Scientist: The target is a 4-Cys prefix domain-containing protein from an unclassified Nostoc.

Target sequence: MTYCINPHCPKPVDPANVNNPICRNCGSEILLQGRYRVIKQLGQGGFGNTFEVDECGKTKVLKVLTEKNPKAIELFQQEAKVLSQLNSVGIPKVEPDGYFTVLPKNSSVPLHCLAMEKIEGVNKA

Starting binder: DEREEEIEDLILFVGMFEETPEDIRRQGDPSSPRVKRVLRSFRRFFERRIRRAYRKYGDSEKLERLERRVRRFFSQ

Here is the predicted structure of the unmutated complex.
């Protein structure tokens, strides 16, 4: 399973992309930073989308800002900085390089991304 | 007013940041001790930021509403 995070991609879920670092439909990265393969969408909020990603066999969450307001971008960067500096038990870990941007193919508008630890609960029937 | 703008920025920041614990709650088992601990940590973090804003800017109806929103969000 794979997902193209370009919000303007005409076919973000396409089996043809499963082992491809580049989306066959829009040309945007699927293997982000050479590190994060986007697997599926987990949620859609008022400010952004969240995705499950794989980093060399380790599952993480990727938050992608869809709001384009410069203040929202500034505060998103602040969220990334806050999470990367916290050492509190219970706060999802964000590495110092967990914030990054991705430029979709033929776009001058970057996507703002934040990779973080996936918090897993034990679901037993 | 610069004070009011900074309070509005805090409201926006909390609203954006709240989507992280919302995703965790949606994906995890709400009875899991790990999920409960994470949600408590986020609640404490937001409450500290709001308390800091009260100390810096004084009483505000907007901060009171934000505090109630945070409590309601984490009481589910």

All structures and effects on binding here are computed predictions, not measurements.

What does F17K do in the binder's first helix?

Colleague: It is predicted to destabilize the complex severely. F17 rests against the target's E79, V82 and L83, and with lysine the binder has no reliable placement. Burying a charge beside valine and leucine probably costs more than the nearby glutamate can repay.

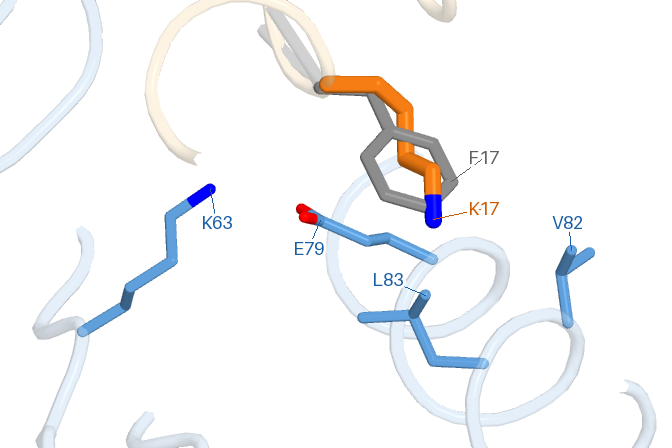
F17K, with the old side chain gray, the new one orange, and target residues K63, E79, V82 and L83 blue. Each close-up shows one of several predicted models, with close polar atoms joined by dashes; a bond that most other predictions lack is treated as absent in the text.

Scientist: How about R34N, in the second helix?

Colleague: Predicted affinity decreases. Arginine forms a salt bridge with target E117 and leans on I119, whereas asparagine hydrogen-bonds to the backbone of target E120, apparently a poor trade. Binder F13 also loses contact with target L75.

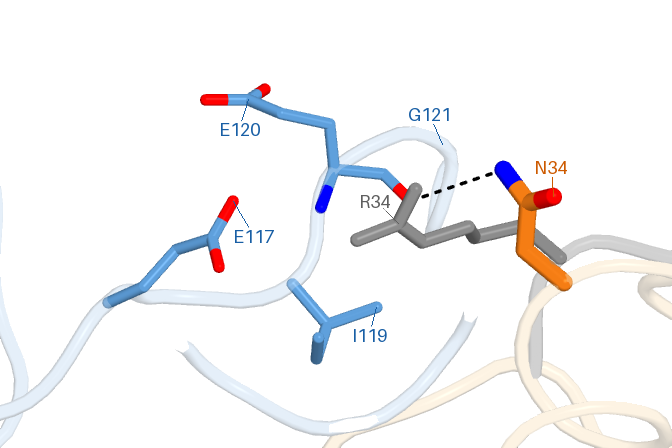
R34N beside target E117, I119, E120 and G121.

Scientist: And R49L, further along that helix?

Colleague: This mutation is predicted to stabilize the complex, so it is carried forward. Arginine only grazes the target's Q78 and V82, and leucine makes no lasting contact, so the contacts don't explain the gain.

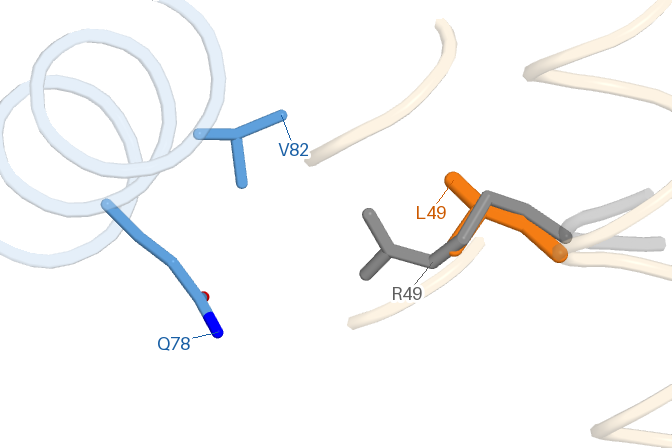
R49L with target Q78 and V82.

Scientist: What happens on adding V38S, also in the second helix?

Colleague: Predicted affinity increases, making R49L/V38S the best design so far. Serine keeps valine's contacts with target G90 and I119 and adds a hydrogen bond to the G90 backbone. Binder S41 gains one to the backbone of target V89, though binder R34 slips off I119. A smaller side chain may let the helix settle against this target loop.

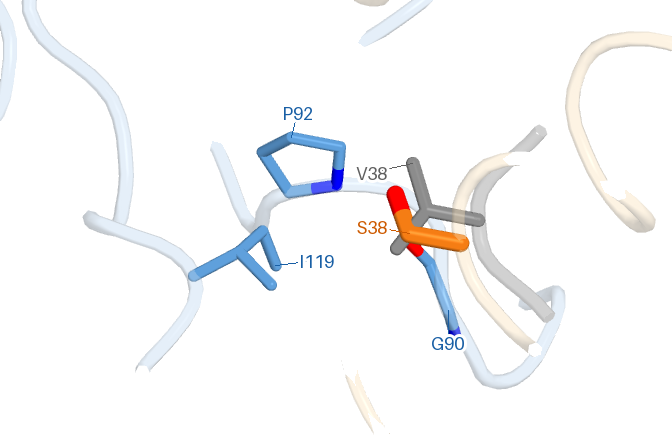
V38S among target G90, P92 and I119.

Scientist: What does R34N do in this new background?

Colleague: Predicted affinity is essentially unchanged, and arginine stays. Here it only brushes target I119 and E120, and asparagine just skims those plus V122 and N123. With the salt bridge already absent, there is presumably less to lose.

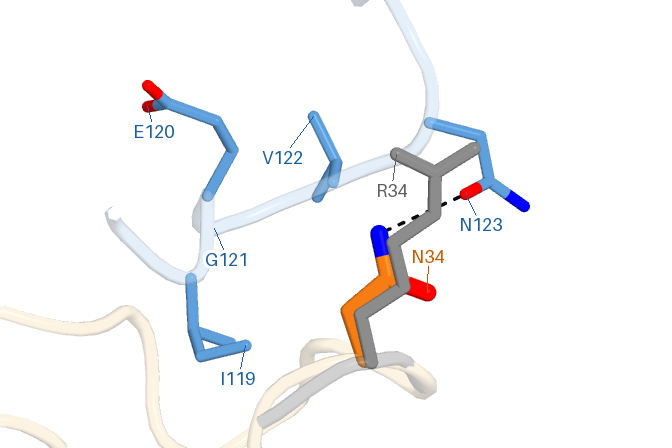
R34N alongside the target loop from I119 to N123.

Scientist: What about G28S, in the binder's loop?

Colleague: It makes no appreciable difference to predicted affinity and isn't kept. Glycine lightly touches target G121, and serine is similarly peripheral to I119, E120 and G121. Binder R34 regains contact with I119 while binder S38 loses it.

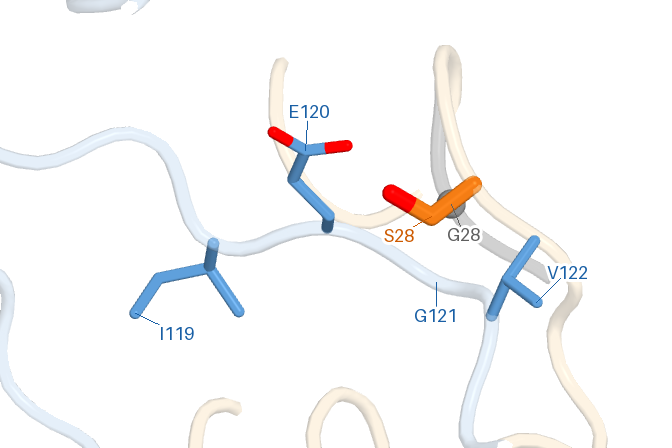
G28S near target I119, E120, G121 and V122.

Scientist: And removing the hydroxyl at binder position 38, with S38A?

Colleague: Predicted affinity holds level, and serine remains. Alanine loses the hydrogen bond and hardly reaches target G90 and I119, but binder R34 now contacts both and bonds to the G90 backbone. Either that compensates, or small size matters more here than the hydroxyl.

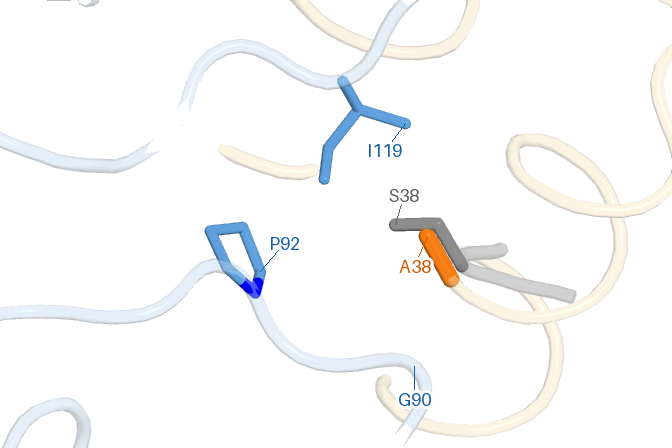
S38A with target G90, P92 and I119.

Scientist: How does the loop mutation D29Y fare?

Colleague: Predicted affinity decreases sharply. D29 shares a backbone-to-backbone hydrogen bond with target G121, and the variant cannot be placed with confidence. Tyrosine has the same backbone groups, so its bulk or the lost charge may disturb the loop's shape.

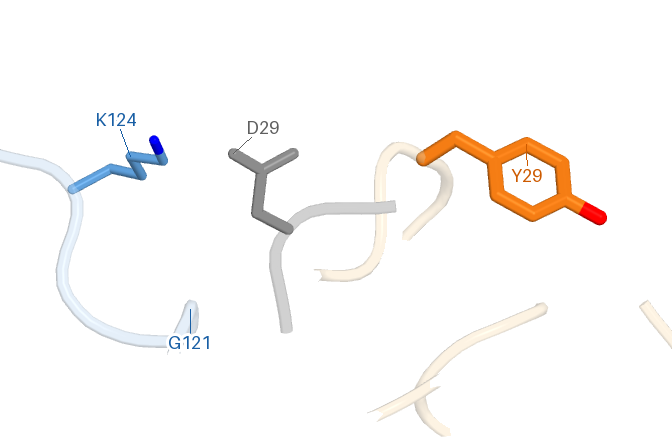
The D29Y variant laid onto the earlier design's pose, with target G121 and K124.

Scientist: What about reversing a charge in the first helix, with E19R?

Colleague: That is predicted to destabilize the complex greatly. Glutamate lies against target G45 and F47 and hydrogen-bonds to the backbone of G46 and F47. Backbone NH groups suit a carboxylate, which may be why arginine finds no steady hold. Binder T20 also loses its hydrogen bond to target E79.

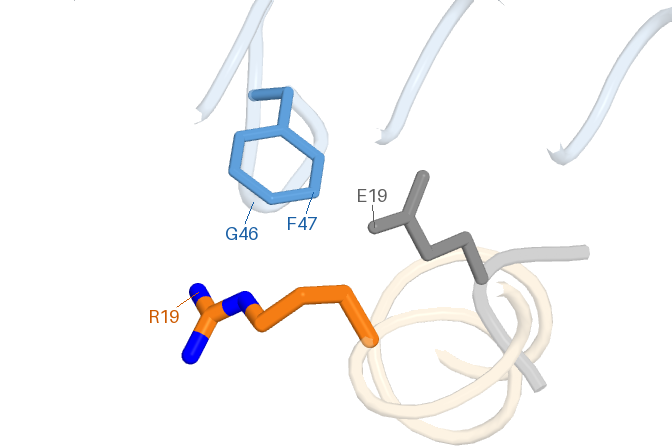
E19R, with the old binder laid onto the new pose, beside target G46 and F47.

Scientist: And I24F, in the same helix?

Colleague: Predicted affinity decreases. Both side chains contact target P92 and I119, but binder S41 loses its bond to the backbone of target V89. The larger ring may nudge the neighboring helix out of position.

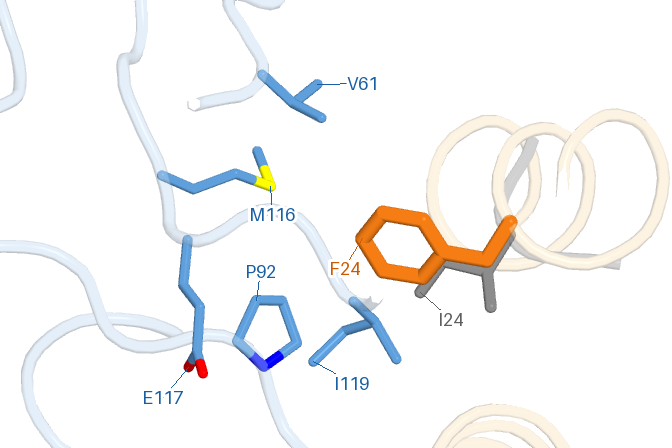
I24F among target V61, P92, M116, E117 and I119.

Scientist: Back in the loop, what does D29F do?

Colleague: It is predicted to destabilize the complex heavily. As with tyrosine, no trustworthy arrangement replaces the one bonded to target G121. Tyrosine's hydroxyl is therefore an unlikely culprit, and this loop seems to prefer aspartate to either aromatic ring.

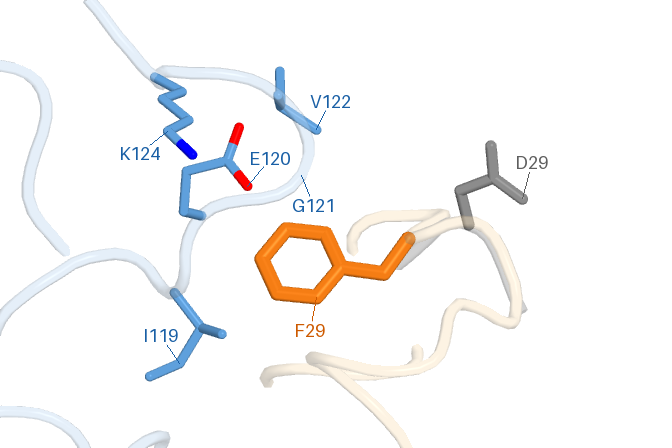
D29F near target I119, E120, G121, V122 and K124.

Scientist: How about L12V, in the first helix?

Colleague: There is a large decrease in predicted affinity. Leucine nestles against target F47 and L75, while the variant's position is uncertain. Valine is probably too short to span that hydrophobic patch, and its branching near the backbone is less suited to a helix.

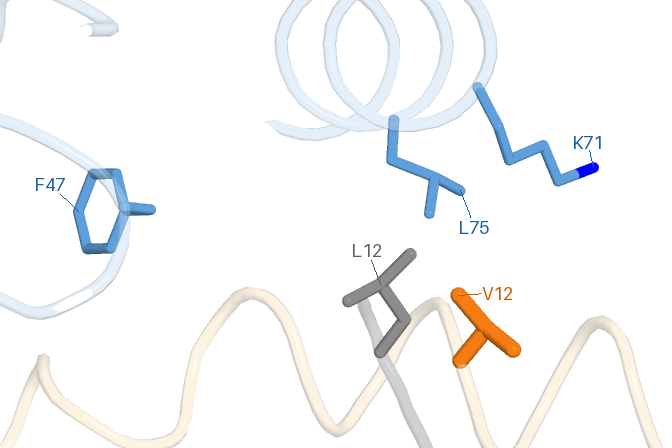
L12V with target F47, K71 and L75.

Scientist: And next door, F13L?

Colleague: It is predicted to destabilize the complex. The ring lies along a target helix at L75, Q78 and E79. Leucine keeps L75 and E79 but misses Q78, and the bond from binder T20 to E79 disappears. The broad ring seems to cover this surface better.

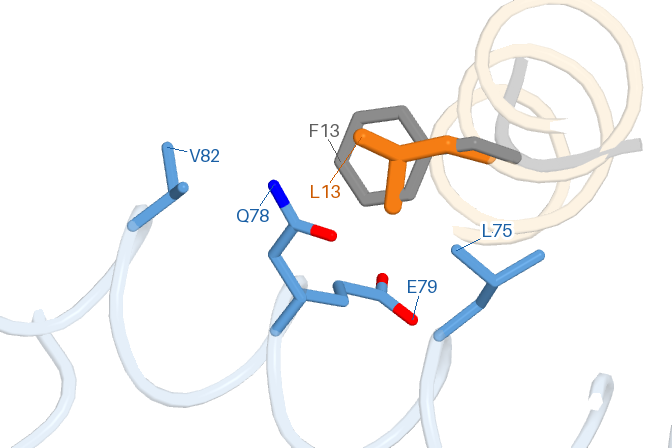
F13L beside target L75, Q78, E79 and V82.

Scientist: What does E19S do?

Colleague: Predicted affinity decreases, though less than with arginine. Serine hydrogen-bonds to target K63 but gives up glutamate's grip on the G45 to F47 loop, and binder S38 loses contact with target I119. Glutamate's reach and charge may both count.

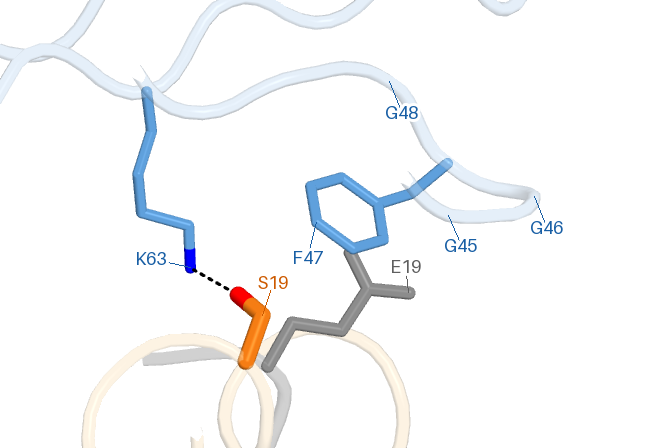
E19S with target G45, G46, F47, G48 and K63.

Scientist: What about F13I?

Colleague: A steep decrease in affinity is predicted. Isoleucine only grazes target L75 and Q78, losing the ring's contact with E79. Binder T20 and S41 also lose their hydrogen bonds to target E79 and V89, respectively. Since leucine does less harm, shape appears to matter as well as hydrophobicity.

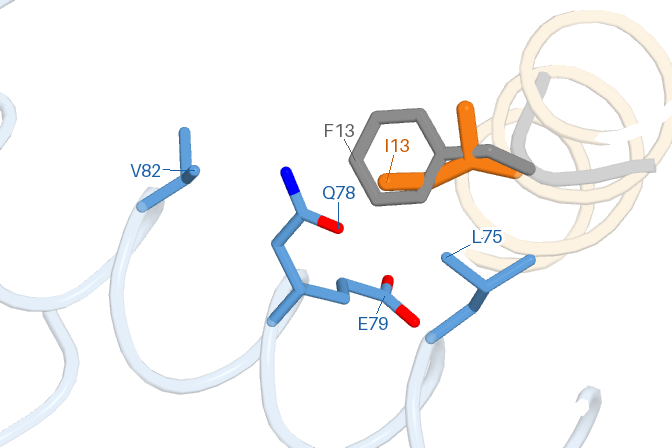
F13I beside target L75, Q78, E79 and V82.

Scientist: And F46L, in the second helix?

Colleague: This variant is predicted to destabilize the complex severely. F46 has no consistent target contact, yet with leucine the binder has no dependable placement. The contacts don't explain this, though the ring may support the binder's own fold.

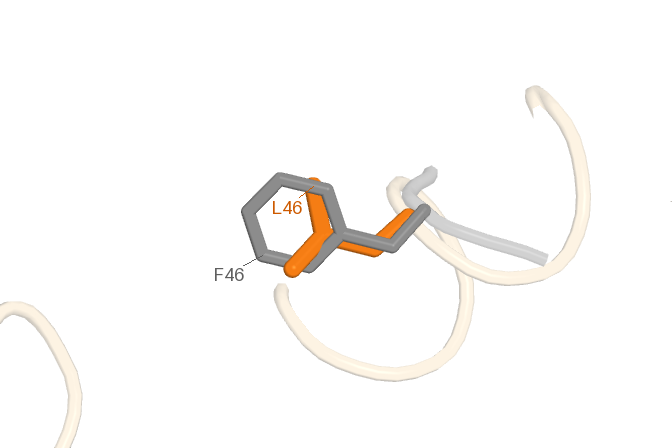
F46L, with no target residue close enough to be drawn.

Scientist: How does M16L fare, in the first helix?

Colleague: Predicted affinity increases, and the mutation joins the best design so far. Leucine retains methionine's contacts with target F47, A72 and L75, and its backbone still hydrogen-bonds to target K63, although contact with F76 is lost. No new contact explains the gain; perhaps the less flexible leucine costs less to hold in place.

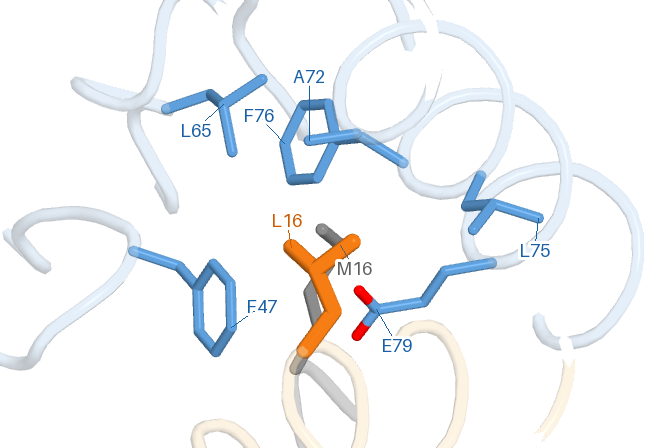
M16L among target F47, L65, A72, L75, F76 and E79.

Scientist: And D23A, in that same helix?

Colleague: It is predicted to destabilize the complex. Alanine still touches target T50 but cannot replace aspartate's hydrogen bond to it, and binder Q27 loses its bond to the backbone of target L42. These polar links probably secure the helix against the target's strands.

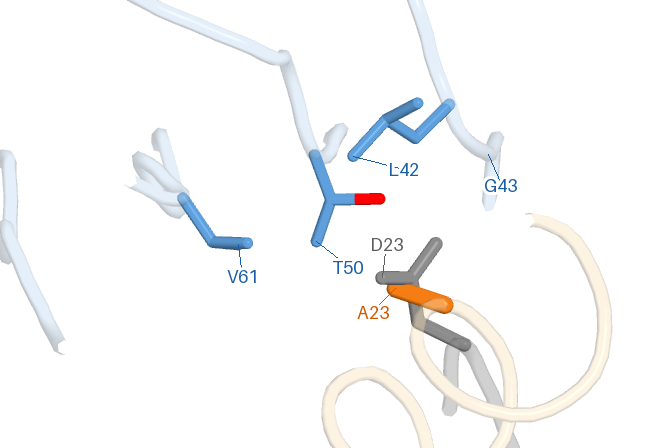
D23A with target L42, G43, T50 and V61.

Scientist: Which design is best overall?

Colleague: M16L/V38S/R49L, whose predicted affinity is far above that of the starting binder.

Final sequence: DEREEEIEDLILFVGLFEETPEDIRRQGDPSSPRVKRSLRSFRRFFERLIRRAYRKYGDSEKLERLERRVRRFFSQ

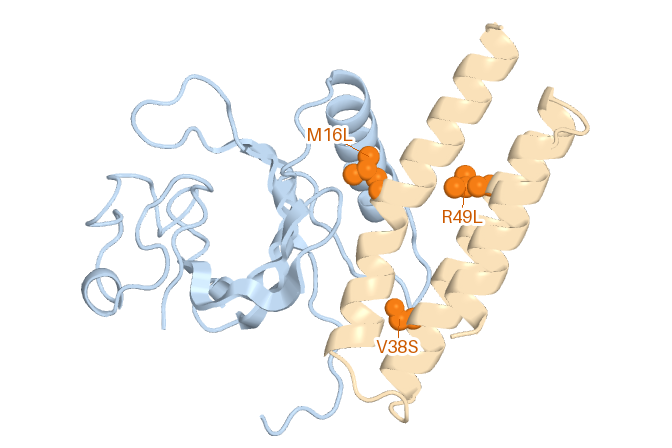
The whole final complex, with the target pale blue, the binder pale orange and the side chains that differ from the start as orange spheres.

Scientist: What does this target want from a binder?

Colleague: The predictions favor a hydrophobic face edged with polar anchors. On the first helix, leucines at 12 and 16 cover target F47 and L75, while phenylalanines at 13 and 17 follow the target helix from L75 to L83. Binder I24 meets target P92 and I119. Binder F42 and F45 extend this face over target V82, L83, L86 and I91, though no variant tests them.

For anchors, they favor glutamate at binder position 19 for the backbone of target G46 and F47, and aspartate at 23 for target T50. Binder T20 bonds to target K63 and E79, and the E79 link is missing in several poorer variants. Binder position 38 suits a small residue, serine or alanine, against target G90, and arginine at 34 seems to help when it reaches target E117. Leucine is preferred to arginine at 49, despite making no steady contact.

They argue against lysine at 17, arginine or serine at 19, alanine at 23, aromatic rings at 24 or 29, and smaller hydrophobic side chains at 12, 13 or 46.